Designing a minibinder against HPr from the Bacillus cereus group

The starting design was an 85-residue minibinder that laid its second helix and third strand against an HPr family phosphocarrier protein from the Bacillus cereus group, possibly one domain of a longer chain. Nothing was tested at the bench, so all structures and binding outcomes here are computed predictions.

Target sequence: MQRIEINIHTTNGLHVRAAATLIAKLNTTIKDTRILKKIFILYKGKKSPIMSLLSIASFKIKKGDKFIIQFEEKVS

Starting design: SVTVNEDGTIIVVIKADEESEEEIEELIERAAAIFRARVSGLSATIAIAILELFADESSEGYVEITVGDKSIILRIEPDEEEEED

Computed backbone of the complex, before any changes:
């Protein structure tokens, strides 16, 4: 299980448009839905699939916050 | 600019009012290449997507993206929108 930590100190945080852009970039880059379905965002004890725009938007991640992207990664 | 700290942290500074989209893309590509030499696979792919996301925004500030003990700091310096009394 792998984790990426993100500390946000930008004025707008991770607002709904930013979340939508992230989802779009992941879809373009990771074209395998089996992989995409196993990527999660963690914020203040809440867990959401990365592809769930409305769920992520409801987190209201703001300037000064930290969130985690969690996923499985195989070496091969 | 793209620099690497003594501890290996990659620091990308974007001056929003001085950098064109092409210049920003080149800075991000440079930082990504350095980061992929240290982090591979899905971790690198996701981290770089997040880096690109915040580079594309006009939101001043910074973001730190960490995979294990490897970090990228993206700092976006503001446009001249500050008001002074």
């Amino acid at each position: 299980m792998q984790r990426i930590e993100i500390n946000i100190h930008t004025t707008n945080g991770l607002h709904v448009r930013a979340a939508a852009t992230l989802i779009a970039k992941l879809n373009t880059t990771i074209k395998d839905t089996r992989i995409l379905k196993k990527i999660f965002i963690l914020y203040k004890g809440k867990k959401s699939p990365i592809m769930s725009l409305l769920s992520i938007a409801s987190f209201k991640i703001k300037k000064g916050d930290k969130f985690i992207i969690q996923f499985e990664e195989k070496v091969s | 600019s793209v620099t690497v700290n003594e501890d290996g942290t990659i620091i990308v500074v974007i001056k929003a009012d001085e950098e064109s989209e092409e210049e920003i893309e080149e800075l991000i590509e440079r930082a990504a290449a350095i980061f992929r030499a240290r982090v591979s696979g899905l971790s690198a792919t996701i981290a770089i997507a997040i880096l690109e996301l915040f580079a594309d925004e006009s939101s001043e500030g910074y973001v730190e993206i960490t995979v294990g003990d490897k970090s990228i700091i993206l700092r976006i310096e503001p446009d001249e929108e500050e008001e002074e009394d």

On the binder's helix, L42, I46, I50, L53 and F54 covered a largely hydrophobic surface that included target I4, I6, I8, A18, I30, I35, I69 and F71. Binder S43 hydrogen-bonded to target E73, while binder E52 and D56 formed salt bridges with target K25. The third strand paired backbone to backbone with the target between E5 and T10, and the loop before it reached target T11 and N12. Each round made several replacements in the binder and was compared with the baseline, the best design up to that point.

Round 1 made the replacements L42F, I50A, E60A and G61Y, and the design came out far behind in the prediction. Binder F42 still lay against target I30, I35 and F71 but lost the backbone hydrogen bond to E73. The short A50 only grazed target I6, and A60 gave up the backbone bonds to target T11. New contacts from Y61 to target H9 and T10 apparently could not make up for losses in both helix and loop.

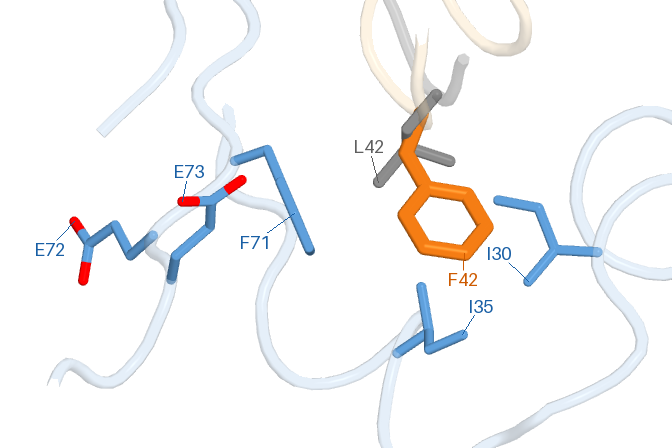
L42F beside target I30, I35, F71, E72 and E73, with the old side chain gray, the new one orange and target residues blue. These views use one predicted model apiece and draw its polar contacts as dashes; the discussion ignores those that don't recur across predictions.

With E6D, V12I, S20T and E60K in round 2, predicted binding was about unchanged. The first three positions had no lasting contact with the target. Binder K60 kept the bonds to target T11 despite the reversed charge, probably because they ran through its backbone. The starting design remained the baseline.

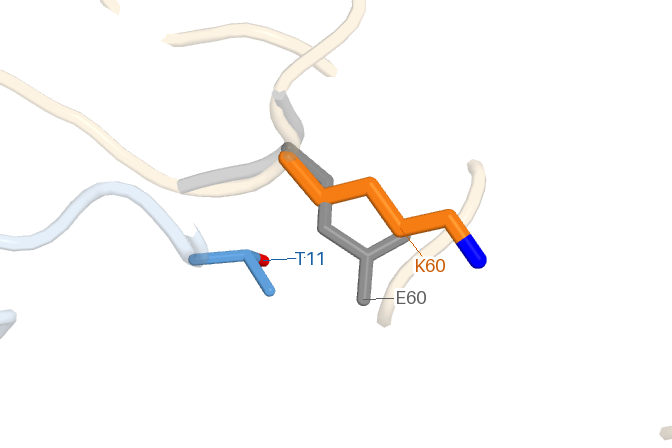
E60K next to target T11.

Round 3 combined L42K, S43N and V63I and was predicted to bind more weakly. Binder K42 lost target I30 and E73, and a charged side chain probably suited this hydrophobic patch less well than leucine. N43 left target F71 and E73 for Q2 and I4, while I63 rested on target I6 instead of I8.

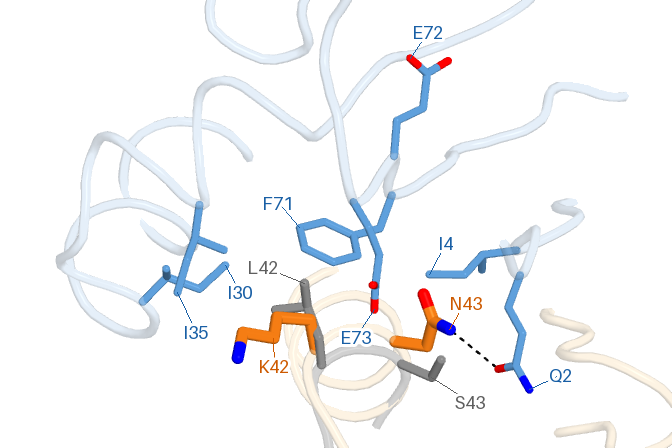
L42K and S43N among target Q2, I4, I30, I35 and F71 to E73.

E60A, Y62N, V63A and E64D, in round 4, put the design far behind in the prediction. The pose shifted, and the binder's backbone pairing with target N7, H9 and T10 disappeared, leaving D64 bonded to target T11 instead. Alanine, asparagine and aspartate favor strands less than tyrosine and valine do, which may have loosened the pairing.

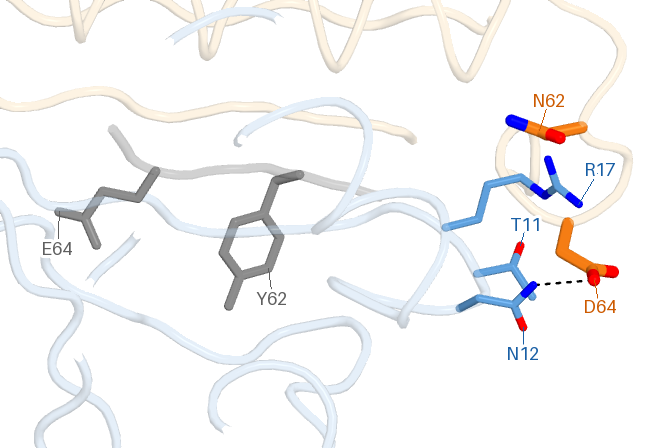
Y62N and E64D near target T11, N12 and R17, with the old binder laid onto the new pose.

Round 5 brought T3E, A49I, S59D and E60P, and the design was predicted to bind more tightly. Where alanine had only brushed the target, binder I49 packed against target K25, L26 and T29. D59 settled against target T10 to N12 and hydrogen-bonded to both the backbone and side chain of N12. P60 kept the bonds to target T11, and E3 made no steady contact. Binder E57 also gained a hydrogen bond to target H15, although E52 lost its salt bridge. Fuller packing and a better anchored loop were plausible causes, but neither was tested alone. This design became the baseline.

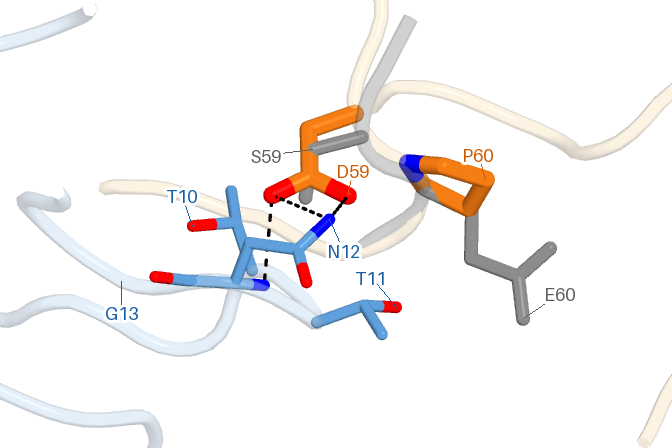
S59D and E60P beside target T10 to G13.

After A47K, F54L and D59N in round 6, predicted binding was much weaker. The complex could not be placed reliably, so there were no new contacts to interpret. The replacements had removed the ring resting on target I8 and the negative charge beside target N12, and added a positive charge near target I4.

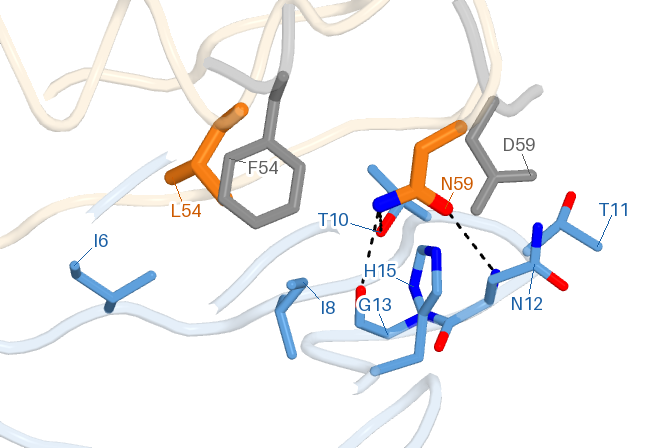
D59N and F54L with target I6, I8, T10 to G13 and H15.

Round 7 tried L53Y, D59T, G61H and V63Q, which came out far behind in the prediction. Binder Y53 covered the same target residues as leucine, and H61 and Q63 added contacts along target I8 to T10. However, T59 no longer held the target's loop, and binder E57 lost target H15 and A18. Releasing that end of the interface may have outweighed the additions.

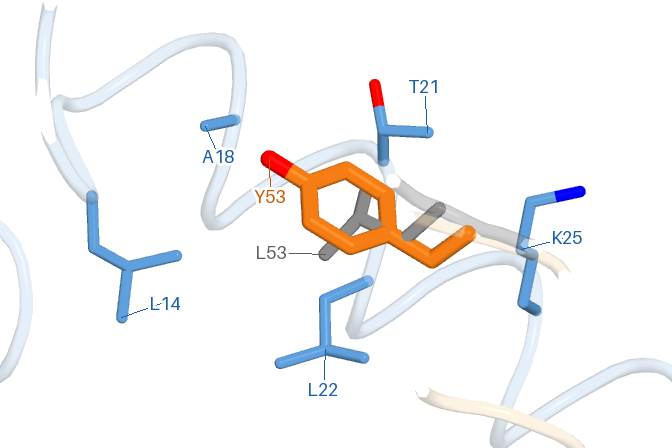
L53Y against target L14, A18, T21, L22 and K25.

The round 8 design, with G41D, A47Q, D59E and Y62W, was predicted to bind more weakly. Binder E59 still bonded to target N12 but no longer packed against T10 and T11, suggesting that the longer acid fitted the loop less closely. W62 kept target H9 but lost the backbone bond to T10. D41 hardly met the target, and Q47 gained contact with target I4, while binder L53 lost target L22 and K25.

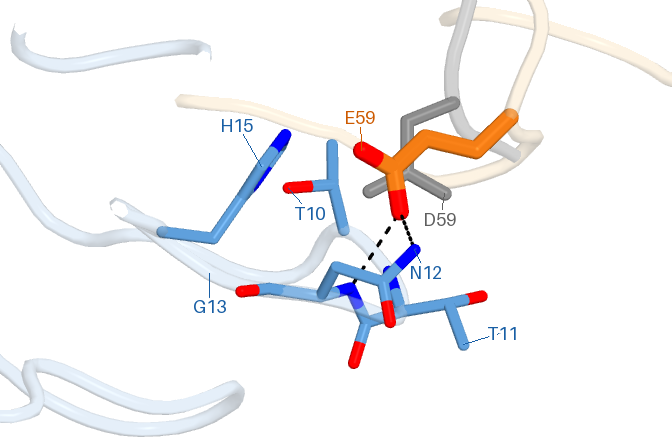
D59E beside target T10 to G13 and H15.

In round 9, A16P, E64T and K70N came out ahead in the prediction. The contacts explained little: binder P16 and N70 had no steady partners, T64 kept the same backbone bond to target N7, and the only gain was a backbone bond from binder S43 to target E73. Threonine favors strands and proline stiffens loops, so the binder may have held its shape better. All three replacements entered the baseline.

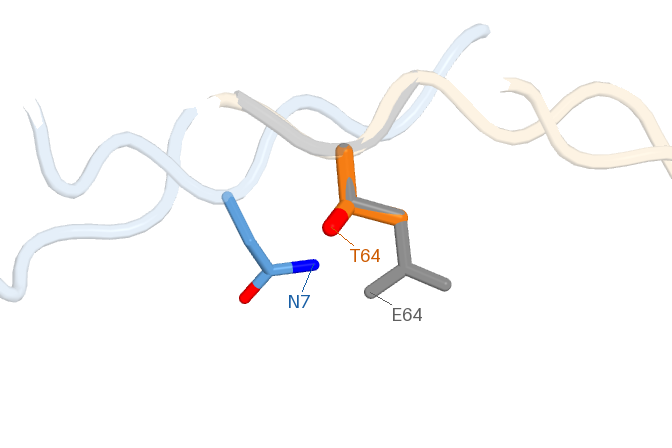
E64T opposite target N7.

Round 10 introduced I46Y, A47I, L53M and T66Q, and predicted binding weakened. Binder Y46 lost target I4, I39 and I69, and neighboring L42 came away from target I30, I35 and F71. A bulky ring with a polar tip may have fitted this hydrophobic hollow poorly. I47 picked up target I4, while M53 and Q66 kept their predecessors' contacts.

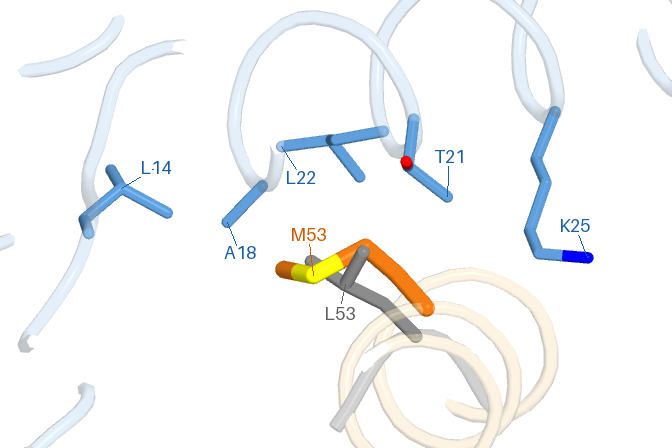
L53M against target L14, A18, T21, L22 and K25.

D59S, P60T and Y62L left the round 11 design far behind in the prediction. No dependable pose emerged to show why. All three positions had held the target between H9 and N12, so altering them together may have undone that attachment.

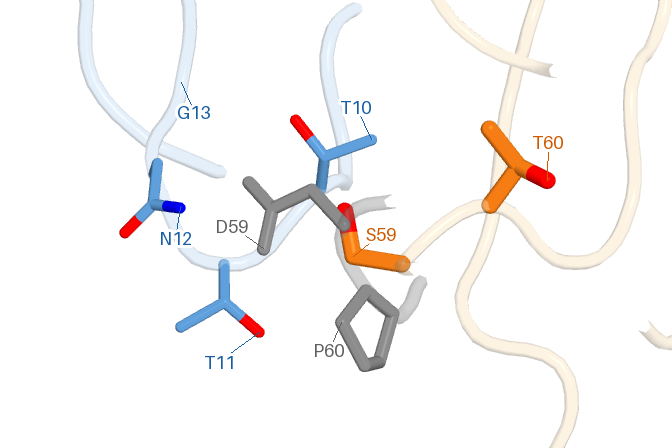
D59S and P60T with target T10 to G13.

Round 12 used I50D, T64Q and V67I and was predicted to bind more weakly. Binder Q64 and I67 preserved the contacts with target N7 and I4. D50 still touched target I6 but lost I69, and placing a carboxylate among hydrophobic side chains was probably costly. The backbone bonds from binder L42 and S43 to target E73 also went.

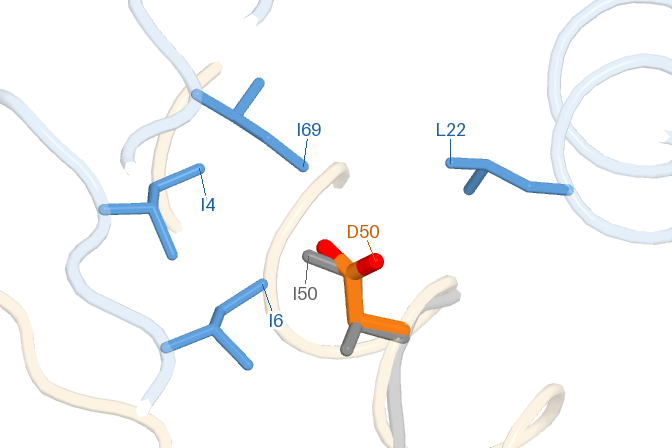
I50D among target I4, I6, L22 and I69.

For G61A, Y62F and T64S in round 13, the prediction was much weaker binding. The binder moved, and none of the three positions kept a steady contact, ending their pairing with target N7, H9 and T10. Binder N70 paired with target R3 instead. The changes were chemically modest, and the contacts did not reveal which one moved the strand.

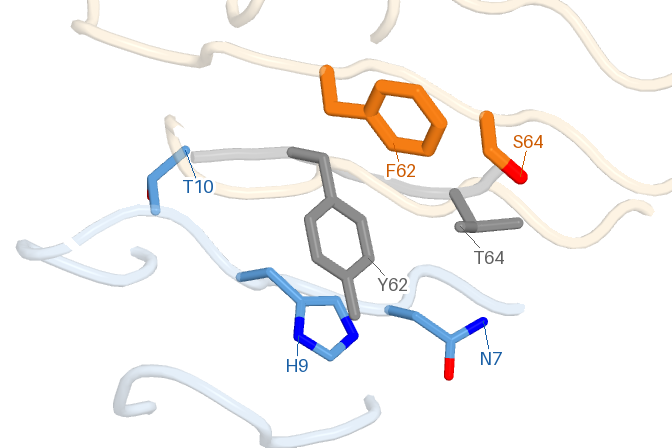
Y62F and T64S with target N7, H9 and T10.

Round 14 made A47S, E57L and D59K and fell far behind in the prediction. Binder S47 stayed at the fringe of target I4. L57 kept target A18, but its nonpolar side chain could not hydrogen-bond to H15. The long, positive K59 merely skimmed target T11 and lost N12. Giving up both acidic side chains probably loosened the hold on the target's loop.

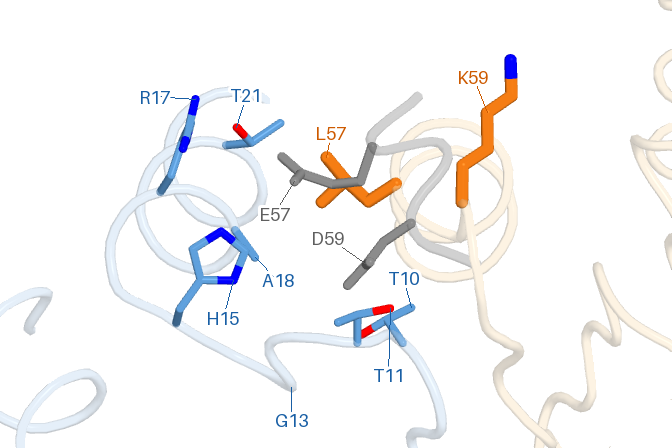
D59K and E57L near target T10, T11, G13, H15, R17, A18 and T21.

D17E, S40P, I50V and D85N, in round 15, made no clear difference to predicted binding. Binder positions 17 and 85 had no lasting contacts, and position 40 remained marginal to target E73. V50 touched target I6 and I69 more lightly than isoleucine had, but its branched, nonpolar side chain seemed sufficient. The baseline stayed as it was.

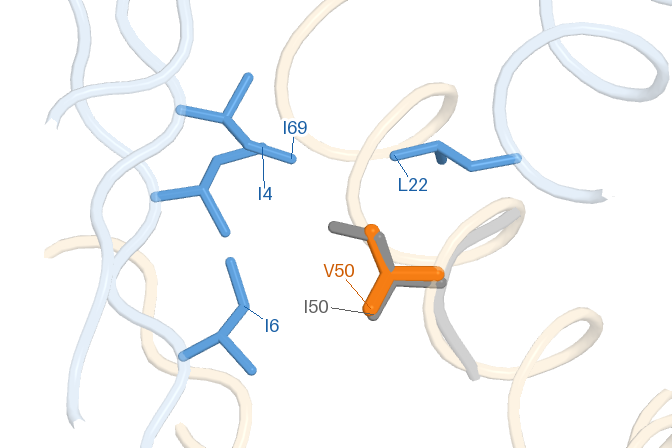
I50V among target I4, I6, L22 and I69.

Round 16 combined I46F, F54Y, D59S and P60Y and came out behind in the prediction. Binder F46 reached further, adding target L22, L26 and I50, and Y54 gained a hydrogen bond to the backbone of target G13. Y60 kept the bonds to target T11. However, S59 only grazed the target's loop, and binder L42 and S43 lost their backbone bonds to target E73. Extra contact in the middle seemingly did not repay losses at both ends.

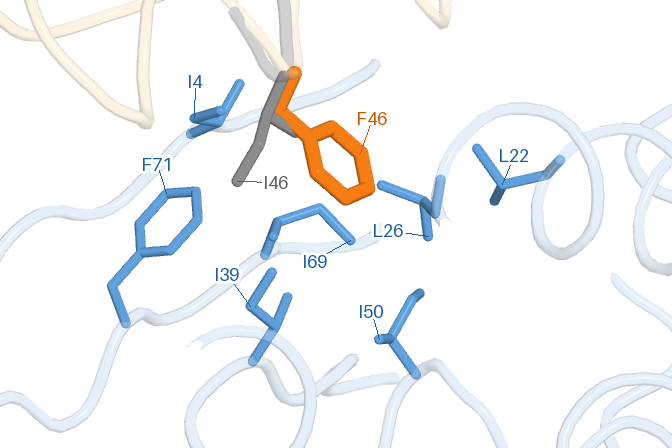
I46F surrounded by target I4, L22, L26, I39, I50, I69 and F71.

With G61S, Y62N and V63Q, round 17 was predicted to bind much more weakly. The pose changed, binder N62 lost the pairing with target H9 and T10, and S61 and Q63 found no steady partners. As in round 4, polar or small residues had replaced tyrosine and valine, which may have destabilized the strand.

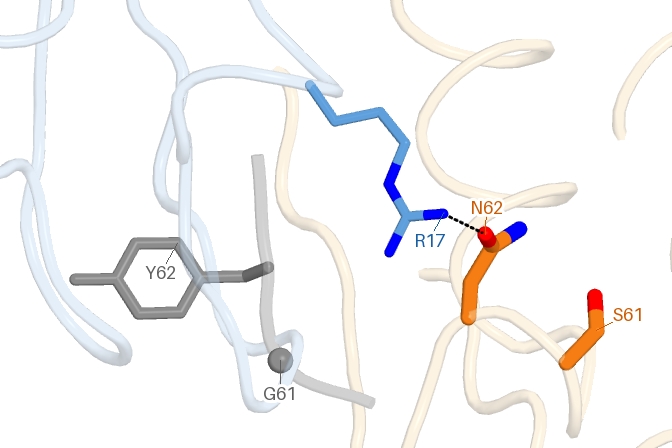
Y62N and G61S with target R17, the old binder laid onto the new pose.

Round 18 tested E52D, F54M, Y62W and T66Q, and finished about level in the prediction. Binder D52 formed a salt bridge with target K25, and M54 kept target I8 while adding T10. W62 held target H9 without the backbone bond to T10, and Q66 still paired with target E5. This suggested that tryptophan alone had not caused the setback in round 8. The baseline was kept.

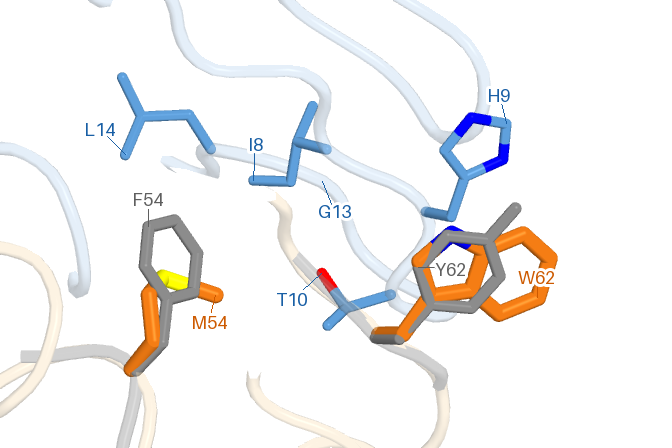
Y62W and F54M near target I8 to T10, G13 and L14.

In round 19, E52A, E57T and D59Y gave much weaker predicted binding. The pose was too uncertain to interpret. Binder E52 had hardly touched the target, so removing the acids that bonded to target H15 and N12 seemed the likelier cause.

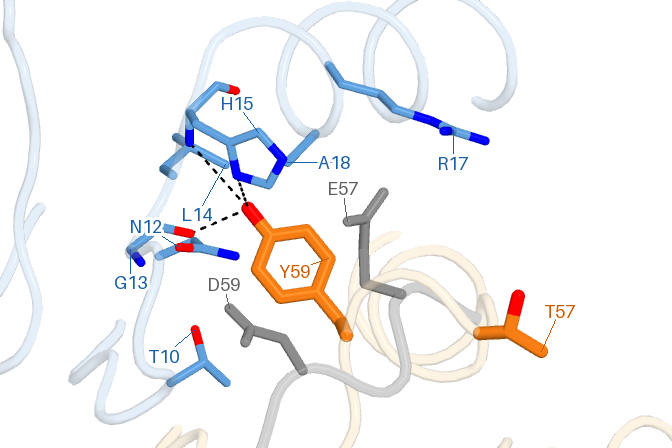
D59Y and E57T with target T10, N12 to H15, R17 and A18.

The best design overall came from round 9 and carried T3E, A16P, A49I, S59D, E60P, E64T and K70N. It was predicted to bind more tightly than the starting design, with a confidently modelled interface.

Final design: SVEVNEDGTIIVVIKPDEESEEEIEELIERAAAIFRARVSGLSATIAIIILELFADESDPGYVTITVGDNSIILRIEPDEEEEED

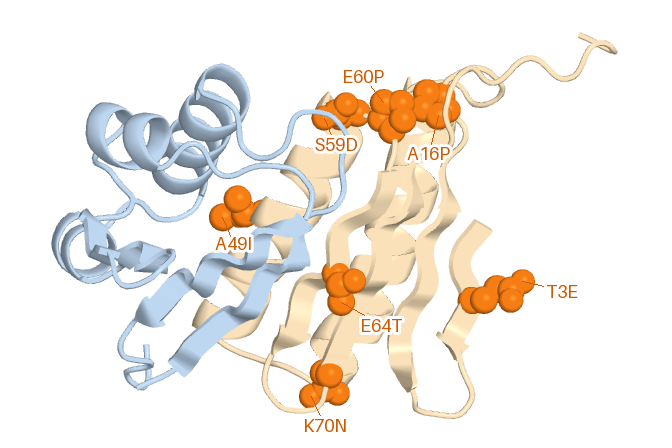
The whole final complex, with the target pale blue, the binder pale orange and side chains that differ from the start as orange spheres.

Against this target, the predictions favored a helix with a hydrophobic face: leucine at binder positions 42 and 53, isoleucine at 46 and 49, isoleucine or valine at 50, and phenylalanine or methionine at 54. Around that face, binder S43 bonded to target E73, D56 to target K25 and E57 to target H15. They also favored aspartate at binder position 59, fitted against target T10 to N12. Every design that replaced it came out behind, though always with other changes present.

The third strand's backbone pairing with target E5, N7 and H9 was the other anchor, best kept with G61, tyrosine or tryptophan at 62, V63 and T64. The predictions argued against charged side chains at binder positions 42 and 50, rings at 46, and remodelling several residues of the loop and strand at once. Since no replacement was tested singly, these preferences remain inferences from combinations.